Nanobody mutations against a cubilin CUB domain

This site on a CUB domain of human cubilin poses an awkward chemical problem. It is largely β-strand surface, rich in serine, threonine and glutamine, with few hydrophobic side chains. Water already satisfies such polar groups, so a binder must replace the hydrogen bonds it displaces while finding nonpolar surface to bury.

Target sequence: CGGELSGATGSFSSPGFPNRYPPNKECIWYIRTDPGSSIQLTIHDFDVEYHSRCNFDVLEIYGGPDFHSPRIAQLCTQRSPENPMQVSSTGNELAIRFKTDLSINGRGFNASWQAV

Starting nanobody (VHH): EVQLLESGGGEVQPGGSLRLSCAASGFTFSDYLMSWYRQAPGKQREWVSVILTNGNTFYAESVKGRFTISRDNAKNTLYLQMSSLRAEDTAVYYCAAFDTRPRGGKASRYIGKLYWGQGTLVTVKP

Predicted starting complex, target first:
Amino acid sequence: CGGELSGATGSFSSPGFPNRYPPNKECIWYIRTDPGSSIQLTIHDFDVEYHSRCNFDVLEIYGGPDFHSPRIAQLCTQRSPENPMQVSSTGNELAIRFKTDLSINGRGFNASWQAV
Amino acid sequence: EVQLLESGGGEVQPGGSLRLSCAASGFTFSDYLMSWYRQAPGKQREWVSVILTNGNTFYAESVKGRFTISRDNAKNTLYLQMSSLRAEDTAVYYCAAFDTRPRGGKASRYIGKLYWGQGTLVTVKP
Repeated sequence: CGGELSGATGSFSSPGFPNRYPPNKECIWYIRTDPGSSIQLTIHDFDVEYHSRCNFDVLEIYGGPDFHSPRIAQLCTQRSPENPMQVSSTGNELAIRFKTDLSINGRGFNASWQAV
Repeated sequence: EVQLLESGGGEVQPGGSLRLSCAASGFTFSDYLMSWYRQAPGKQREWVSVILTNGNTFYAESVKGRFTISRDNAKNTLYLQMSSLRAEDTAVYYCAAFDTRPRGGKASRYIGKLYWGQGTLVTVKP
């Protein structure tokens, strides 16, 4: 899971989506679009185990090339099938991390992105 | 006022085909990311497909190769061509529109202008 992603558009998902995601995983995606563009990331489905401090399963999105960049979202809320979520960057790079603990309770997520 | 009106649902045999339509009004259709979602009885609504403002498309793995999303900006209409239909595709299908226009200079989580249709029922007989 994870990888380097480029181009004006694309998609990615948690491992096994829409089946339950595996425990004890860390998936990392780096998205890069053309310089001068920004990135709109839409999370179409999100079904990840809830915890109030996101200490278990979490999807984190950083607005830059690495995890020293500002974190623009931390998502660990139970699925919201009626409210897809969108995250926008100011630059042309995102770093994304999906980390899971030992328990498996959700289907994970599916996302697409578009340079703007 | 934003309106999304789905049509084209009905009963079909396994392996059959249907074409769903979603007529849109009250907004500049070409500025919106358009999606199909579905909700089977007793299940949560799930994403099916999206078509971006530039025309690129993405599909849920369960429908990839069988469903084709398209849009006609001149007619303000979104389509879903469904083929090789299975019993598991039985659901109410919803059209959704998401405003993708840029929002100022800061990165943000956006939940704002998402619009839903009332749905059209697709039944694939066992």

Every structure and outcome here is computed, and none is measured. Numbering runs sequentially along each chain, without an antibody scheme. Each mutant is made from the running best, initially the starting nanobody.

1. In the binder's CDR2, Asn56 hydrogen-bonds to target Thr9, and Phe58 lies over target Gly10, Ser11 and Ser112. How do N56L and F58T change affinity? Prediction: They probably lower it. The mutant cannot be placed reliably, so its contacts are unknown. Losing the amide, the broad ring or both could be responsible.

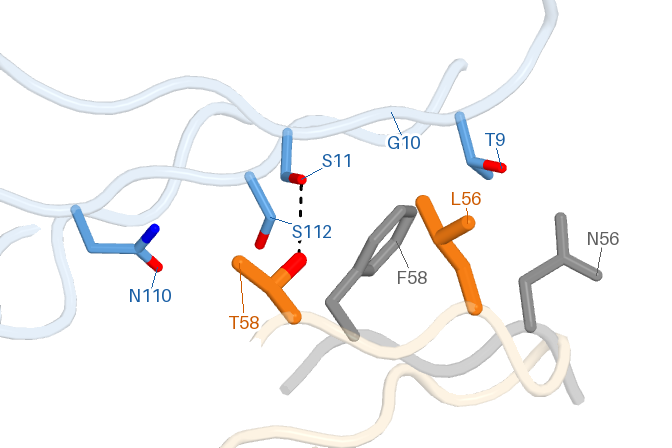
N56L and F58T near target Thr9, Gly10, Ser11 and Ser112, with old side chains gray, new ones orange and target residues blue. The close-ups each come from a single predicted structure, whose polar contacts are dashed; the text goes by what most predictions agree on, which may be fewer bonds.

2. In CDR3, binder Arg109 rests against target Met85, while binder Ile111 grazes target Asn83. Consider R109D with I111L: does the pair raise, lower or preserve binding? Prediction: It lowers binding. No dependable arrangement emerges. A short, charged aspartate may be a poor substitute for arginine's long chain beside methionine, though the two mutations are not separated.

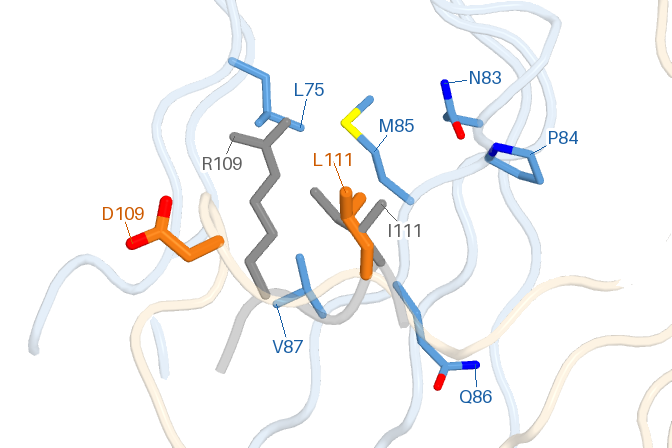
R109D and I111L, laid onto the earlier design's pose, near target Leu75, Asn83, Met85 and Val87.

3. Binder Leu114, late in CDR3, contacts target Pro84. Would the L114Y mutant outcompete the running best? Prediction: Plausibly not; they look evenly matched. Tyrosine keeps the proline contact and adds a hydrogen bond to target His44, while binder Gln44 gains one to target Arg107. These bonds may only repay the cost of displacing water. The mutation is not kept.

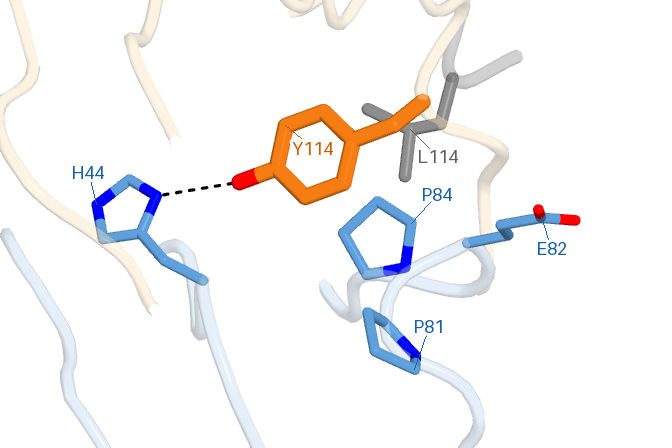
L114Y near target His44, Glu82 and Pro84, with the old binder laid onto the new pose.

4. Binder Phe58 covers the patch around target Gly10, while binder Thr100 and Tyr110 make backbone hydrogen bonds to target Gln40 and Gln86, respectively. Tyr110 also leans on that glutamine. Were the binder to carry F58L, T100V and Y110L, how would it fare? Prediction: Likely worse than the running best. Its position on the target is uncertain. Removing two aromatic rings may sacrifice buried surface, but no single mutation can be blamed.

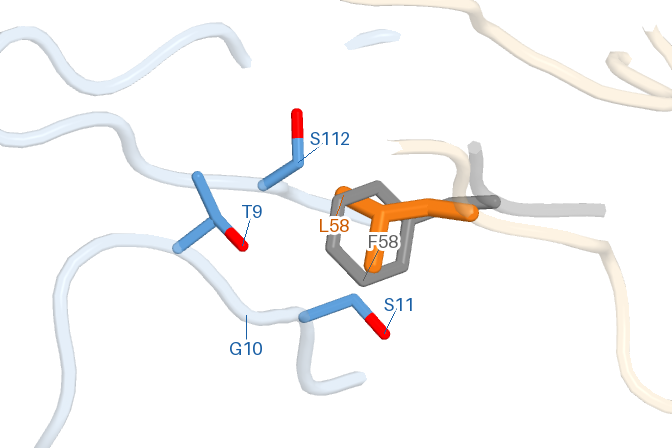
F58L beside target Thr9, Gly10, Ser11 and Ser112.

5. Binder Asn56 and Phe58 together span target Thr9, Gly10, Ser11 and Ser112. How do N56T and F58S change affinity? Prediction: They probably lower it. The model settles on no trustworthy complex. Both replacements can form hydrogen bonds, but serine presumably leaves bare much of the surface that the ring covers.

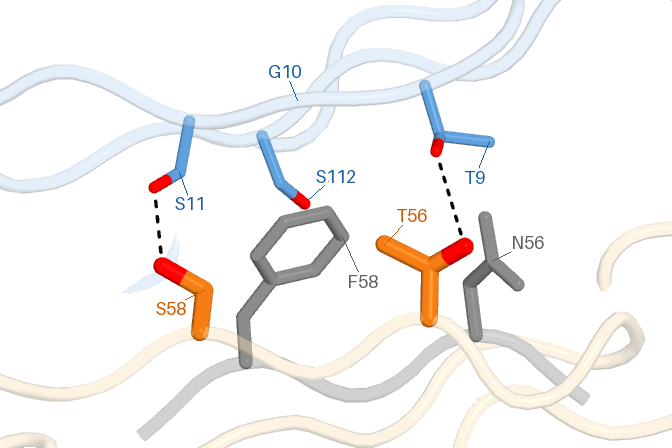
N56T and F58S beside target Thr9, Gly10, Ser11 and Ser112.

6. Gly105 and Lys106, in the binder's CDR3, only brush target Thr90. Consider G105L with K106L: is binding raised, lowered or preserved? Prediction: It is lowered. There are no reliable contacts to explain why. The leucines may remain exposed to water, or the loop may need a bend that glycine allows. The starting nanobody remains the running best.

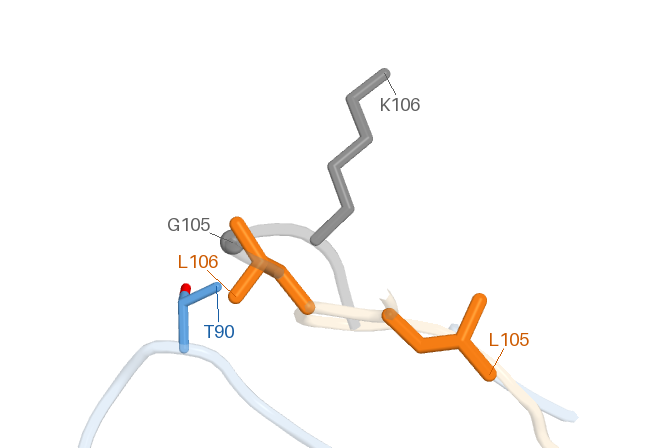
G105L and K106L near target Thr90.

7. Binder Ala107 touches target Ile72 and Ser89, binder Arg109 meets target Met85, and binder Leu114 meets target Pro84. Would a mutant with A107G, R109Y and L114Y outcompete the running best? Prediction: Yes, plausibly by a wide margin. Gly107 forms a backbone-to-backbone hydrogen bond with target Ser88, Tyr109 settles against target Ile72, Ala73, Leu75 and Val87, and Tyr114 stays on the proline. Binder Asn56 loses its hydrogen bond to target Thr9. Covering a hydrophobic patch and adding backbone pairing could both help. Since L114Y alone changes little, the gain probably involves position 107 or 109. All three mutations are carried forward.

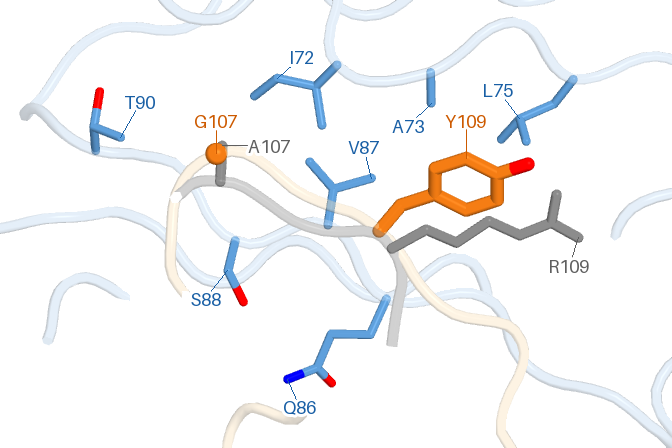
A107G and R109Y with target Ile72, Ala73, Leu75, Val87 and Ser88.

8. The backbone of binder Thr100 bonds to target Gln40 and Gln86, binder Ser108 pairs with the backbone of target Ser88, and binder Tyr114 rests on target Pro84. With T100S, S108I and Y114N, how would the binder fare? Prediction: Likely far worse than the running best. The binder shifts, and Ser100 and Ile108 make only glancing contact. Asn114 hydrogen-bonds to target Asn83 and the Glu82 backbone but leaves the proline. The new bonds apparently cannot replace the lost backbone anchoring and packing, though each mutation's share is unknown.

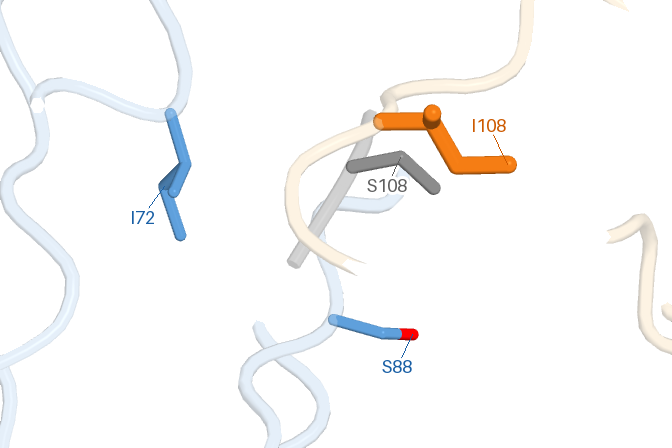
S108I near target Ile72 and Ser88.

9. Binder Tyr109 covers target Ile72, Ala73, Leu75 and Val87. How does Y109L change affinity? Prediction: It probably leaves it about unchanged. Leucine retains only the Ala73 contact, while binder Arg45, in the framework, gains a salt bridge to target Glu82. A smaller hydrophobic side chain may suffice here, or the salt bridge may compensate. Tyr109 stays.

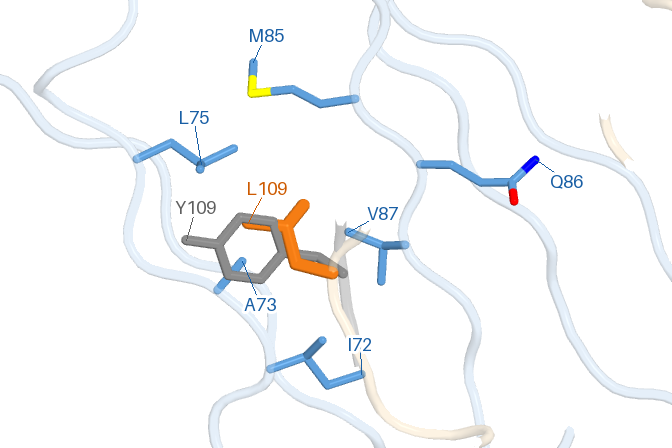
Y109L with target Ile72, Ala73, Leu75 and Val87.

10. Binder Phe58 now spreads across target Thr9, Gly10, Ser11 and Ser112. Consider F58I: does it raise, lower or preserve binding? Prediction: It lowers binding. Isoleucine reaches only Gly10 and Ser11, and hydrogen bonds gained by binder Asn56 and Tyr114 do not make up the difference. This single mutation suggests that a flat ring fits over these small residues better than a branched chain does.

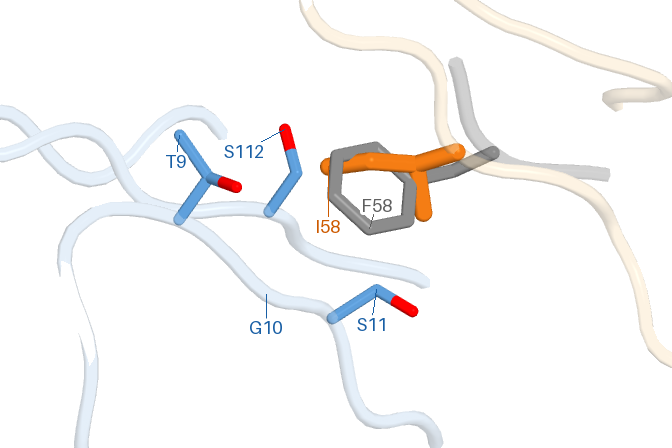
F58I against target Thr9, Gly10, Ser11 and Ser112.

11. Binder Asn56 sits against target Thr9, and binder Lys113 skims the target loop from Glu82 to Pro84. Would a mutant with N56G and K113N outcompete the running best? Prediction: Yes, plausibly it would. Gly56 hardly reaches Thr9, while Asn113 hydrogen-bonds to target Asn83. Binder Arg45 gains a salt bridge to target Glu82, and binder Leu52 meets target Ser112. A short amide may suit the loop better than a mobile lysine, and glycine may let CDR2 settle, but their effects are not separated. Both mutations are carried forward.

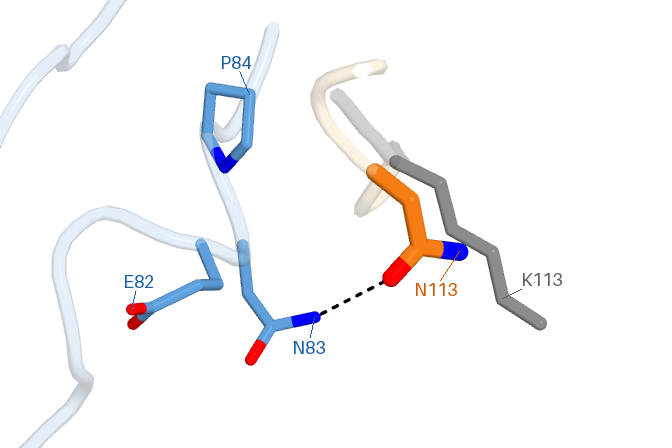
K113N beside target Glu82, Asn83 and Pro84.

12. Binder Leu33, in CDR1, contacts target Thr42 and His44; binder Asn54, in CDR2, contacts target Gln114; and binder Ile111 lies loosely by target Arg79 and Asn83 to Met85. Were the binder to carry L33Q, N54L and I111D, how would it fare? Prediction: Likely worse than the running best. Gln33 hydrogen-bonds to Thr42 but leaves His44, Leu54 adds a backbone hydrogen bond to Gln114, and Asp111 forms a salt bridge with Arg79. These contacts do not readily explain the decline. Stripping water from the new polar groups may cost more than their bonds return.

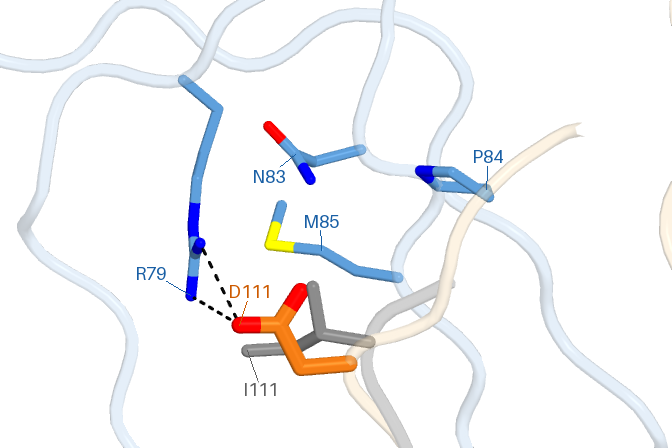
I111D near target Arg79, Asn83, Pro84 and Met85.

13. Binder Gly107 shares a backbone hydrogen bond with target Ser88. How does G107P change affinity? Prediction: It probably raises it. Proline gives up that bond and nestles against target Ile72, which binder Tyr109 releases. Binder Thr100 gains a further hydrogen bond to target Gln40, and the backbone of binder Asn54 gains one to target Gln114. Proline may supply nonpolar contact while holding CDR3 in a suitable shape. The mutation is carried forward.

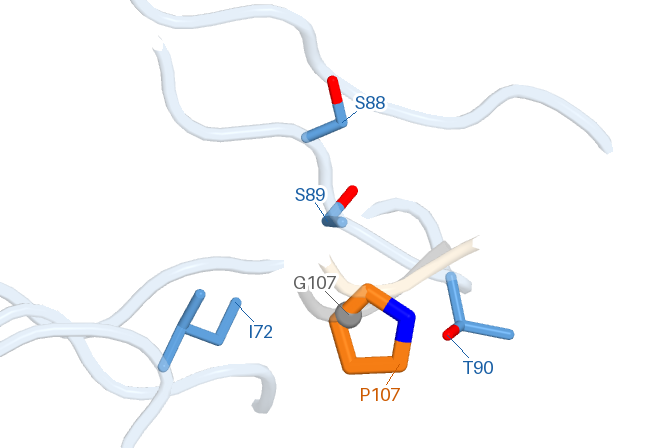
G107P with target Ile72, Ser88, Ser89 and Thr90.

14. Binder Tyr110 lies against target Gln86 and pairs with its backbone. Consider Y110H: does it raise, lower or preserve binding? Prediction: It lowers binding sharply. Histidine keeps both interactions, so the local contacts do not explain the drop. Elsewhere, binder Asn54 and Thr100 lose backbone bonds to target Gln114 and Gln86, and binder Pro102 leaves target Ser88. The larger tyrosine ring may support the surrounding loop.

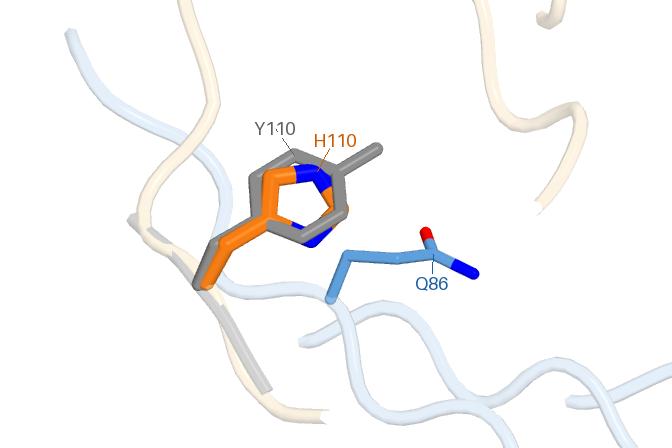
Y110H beside target Gln86.

15. Binder Leu33 touches target Thr42, binder Thr100 bonds to target Gln40 and Gln86, and binder Tyr110 also engages Gln86. With L33Y, T100N and Y110H, how would the binder fare? Prediction: Likely far worse than the running best. Tyr33 makes only marginal contact, Asn100 keeps a hydrogen bond to Gln40 but loses the backbone bonds, and His110 retains its hold on Gln86. Y110H alone causes a large predicted loss, so the other mutations cannot be judged separately.

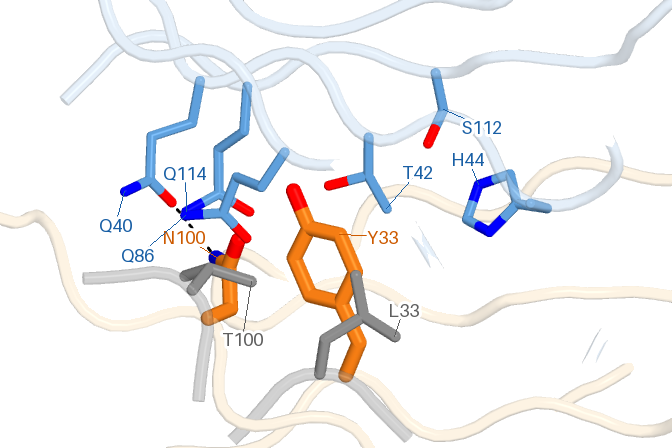
L33Y and T100N near target Gln40, Thr42, His44 and Gln86.

The best design overall is mutant 13, which is predicted to bind far better than the start and differs from it by N56G, A107P, R109Y, K113N and L114Y.

Final sequence: EVQLLESGGGEVQPGGSLRLSCAASGFTFSDYLMSWYRQAPGKQREWVSVILTNGGTFYAESVKGRFTISRDNAKNTLYLQMSSLRAEDTAVYYCAAFDTRPRGGKPSYYIGNYYWGQGTLVTVKP

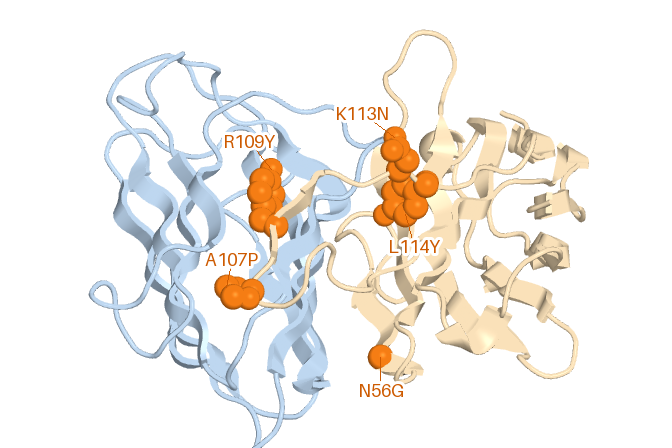
The whole final complex, with the target pale blue, the binder pale orange and side chains that differ from the start as orange spheres.

What does this target want from a binder? The predictions favor a CDR3 that pairs with the target's strand, joining the backbones of binder Ser108 and Tyr110 to target Ser88 and Gln86, with binder Thr100 linking target Gln40 and Gln86. Alongside, they favor proline at binder position 107 against target Ile72, and tyrosine or leucine at 109 by target Ala73. Aromatic rings are preferred at two other binder positions: phenylalanine at 58, over target Gly10 and Ser11, and tyrosine at 110.

The target loop from Glu82 to Pro84 is met by binder Arg45, Asn113 and Tyr114, although leucine does about as well at 114 in the starting design, and Asn113 is supported only together with Gly56. Binder Trp47, Val50 and Phe98 cover the area around target Thr42 and His44 in the model but are never varied.

The predictions discourage shrinking Phe58 or putting histidine at 110. Less certainly, because the mutations come in groups, they discourage aspartate at 109, leucines at 105 and 106, and replacing Thr100 or Ser108. An added hydrogen bond or salt bridge is not enough to ensure better predicted binding on this polar surface.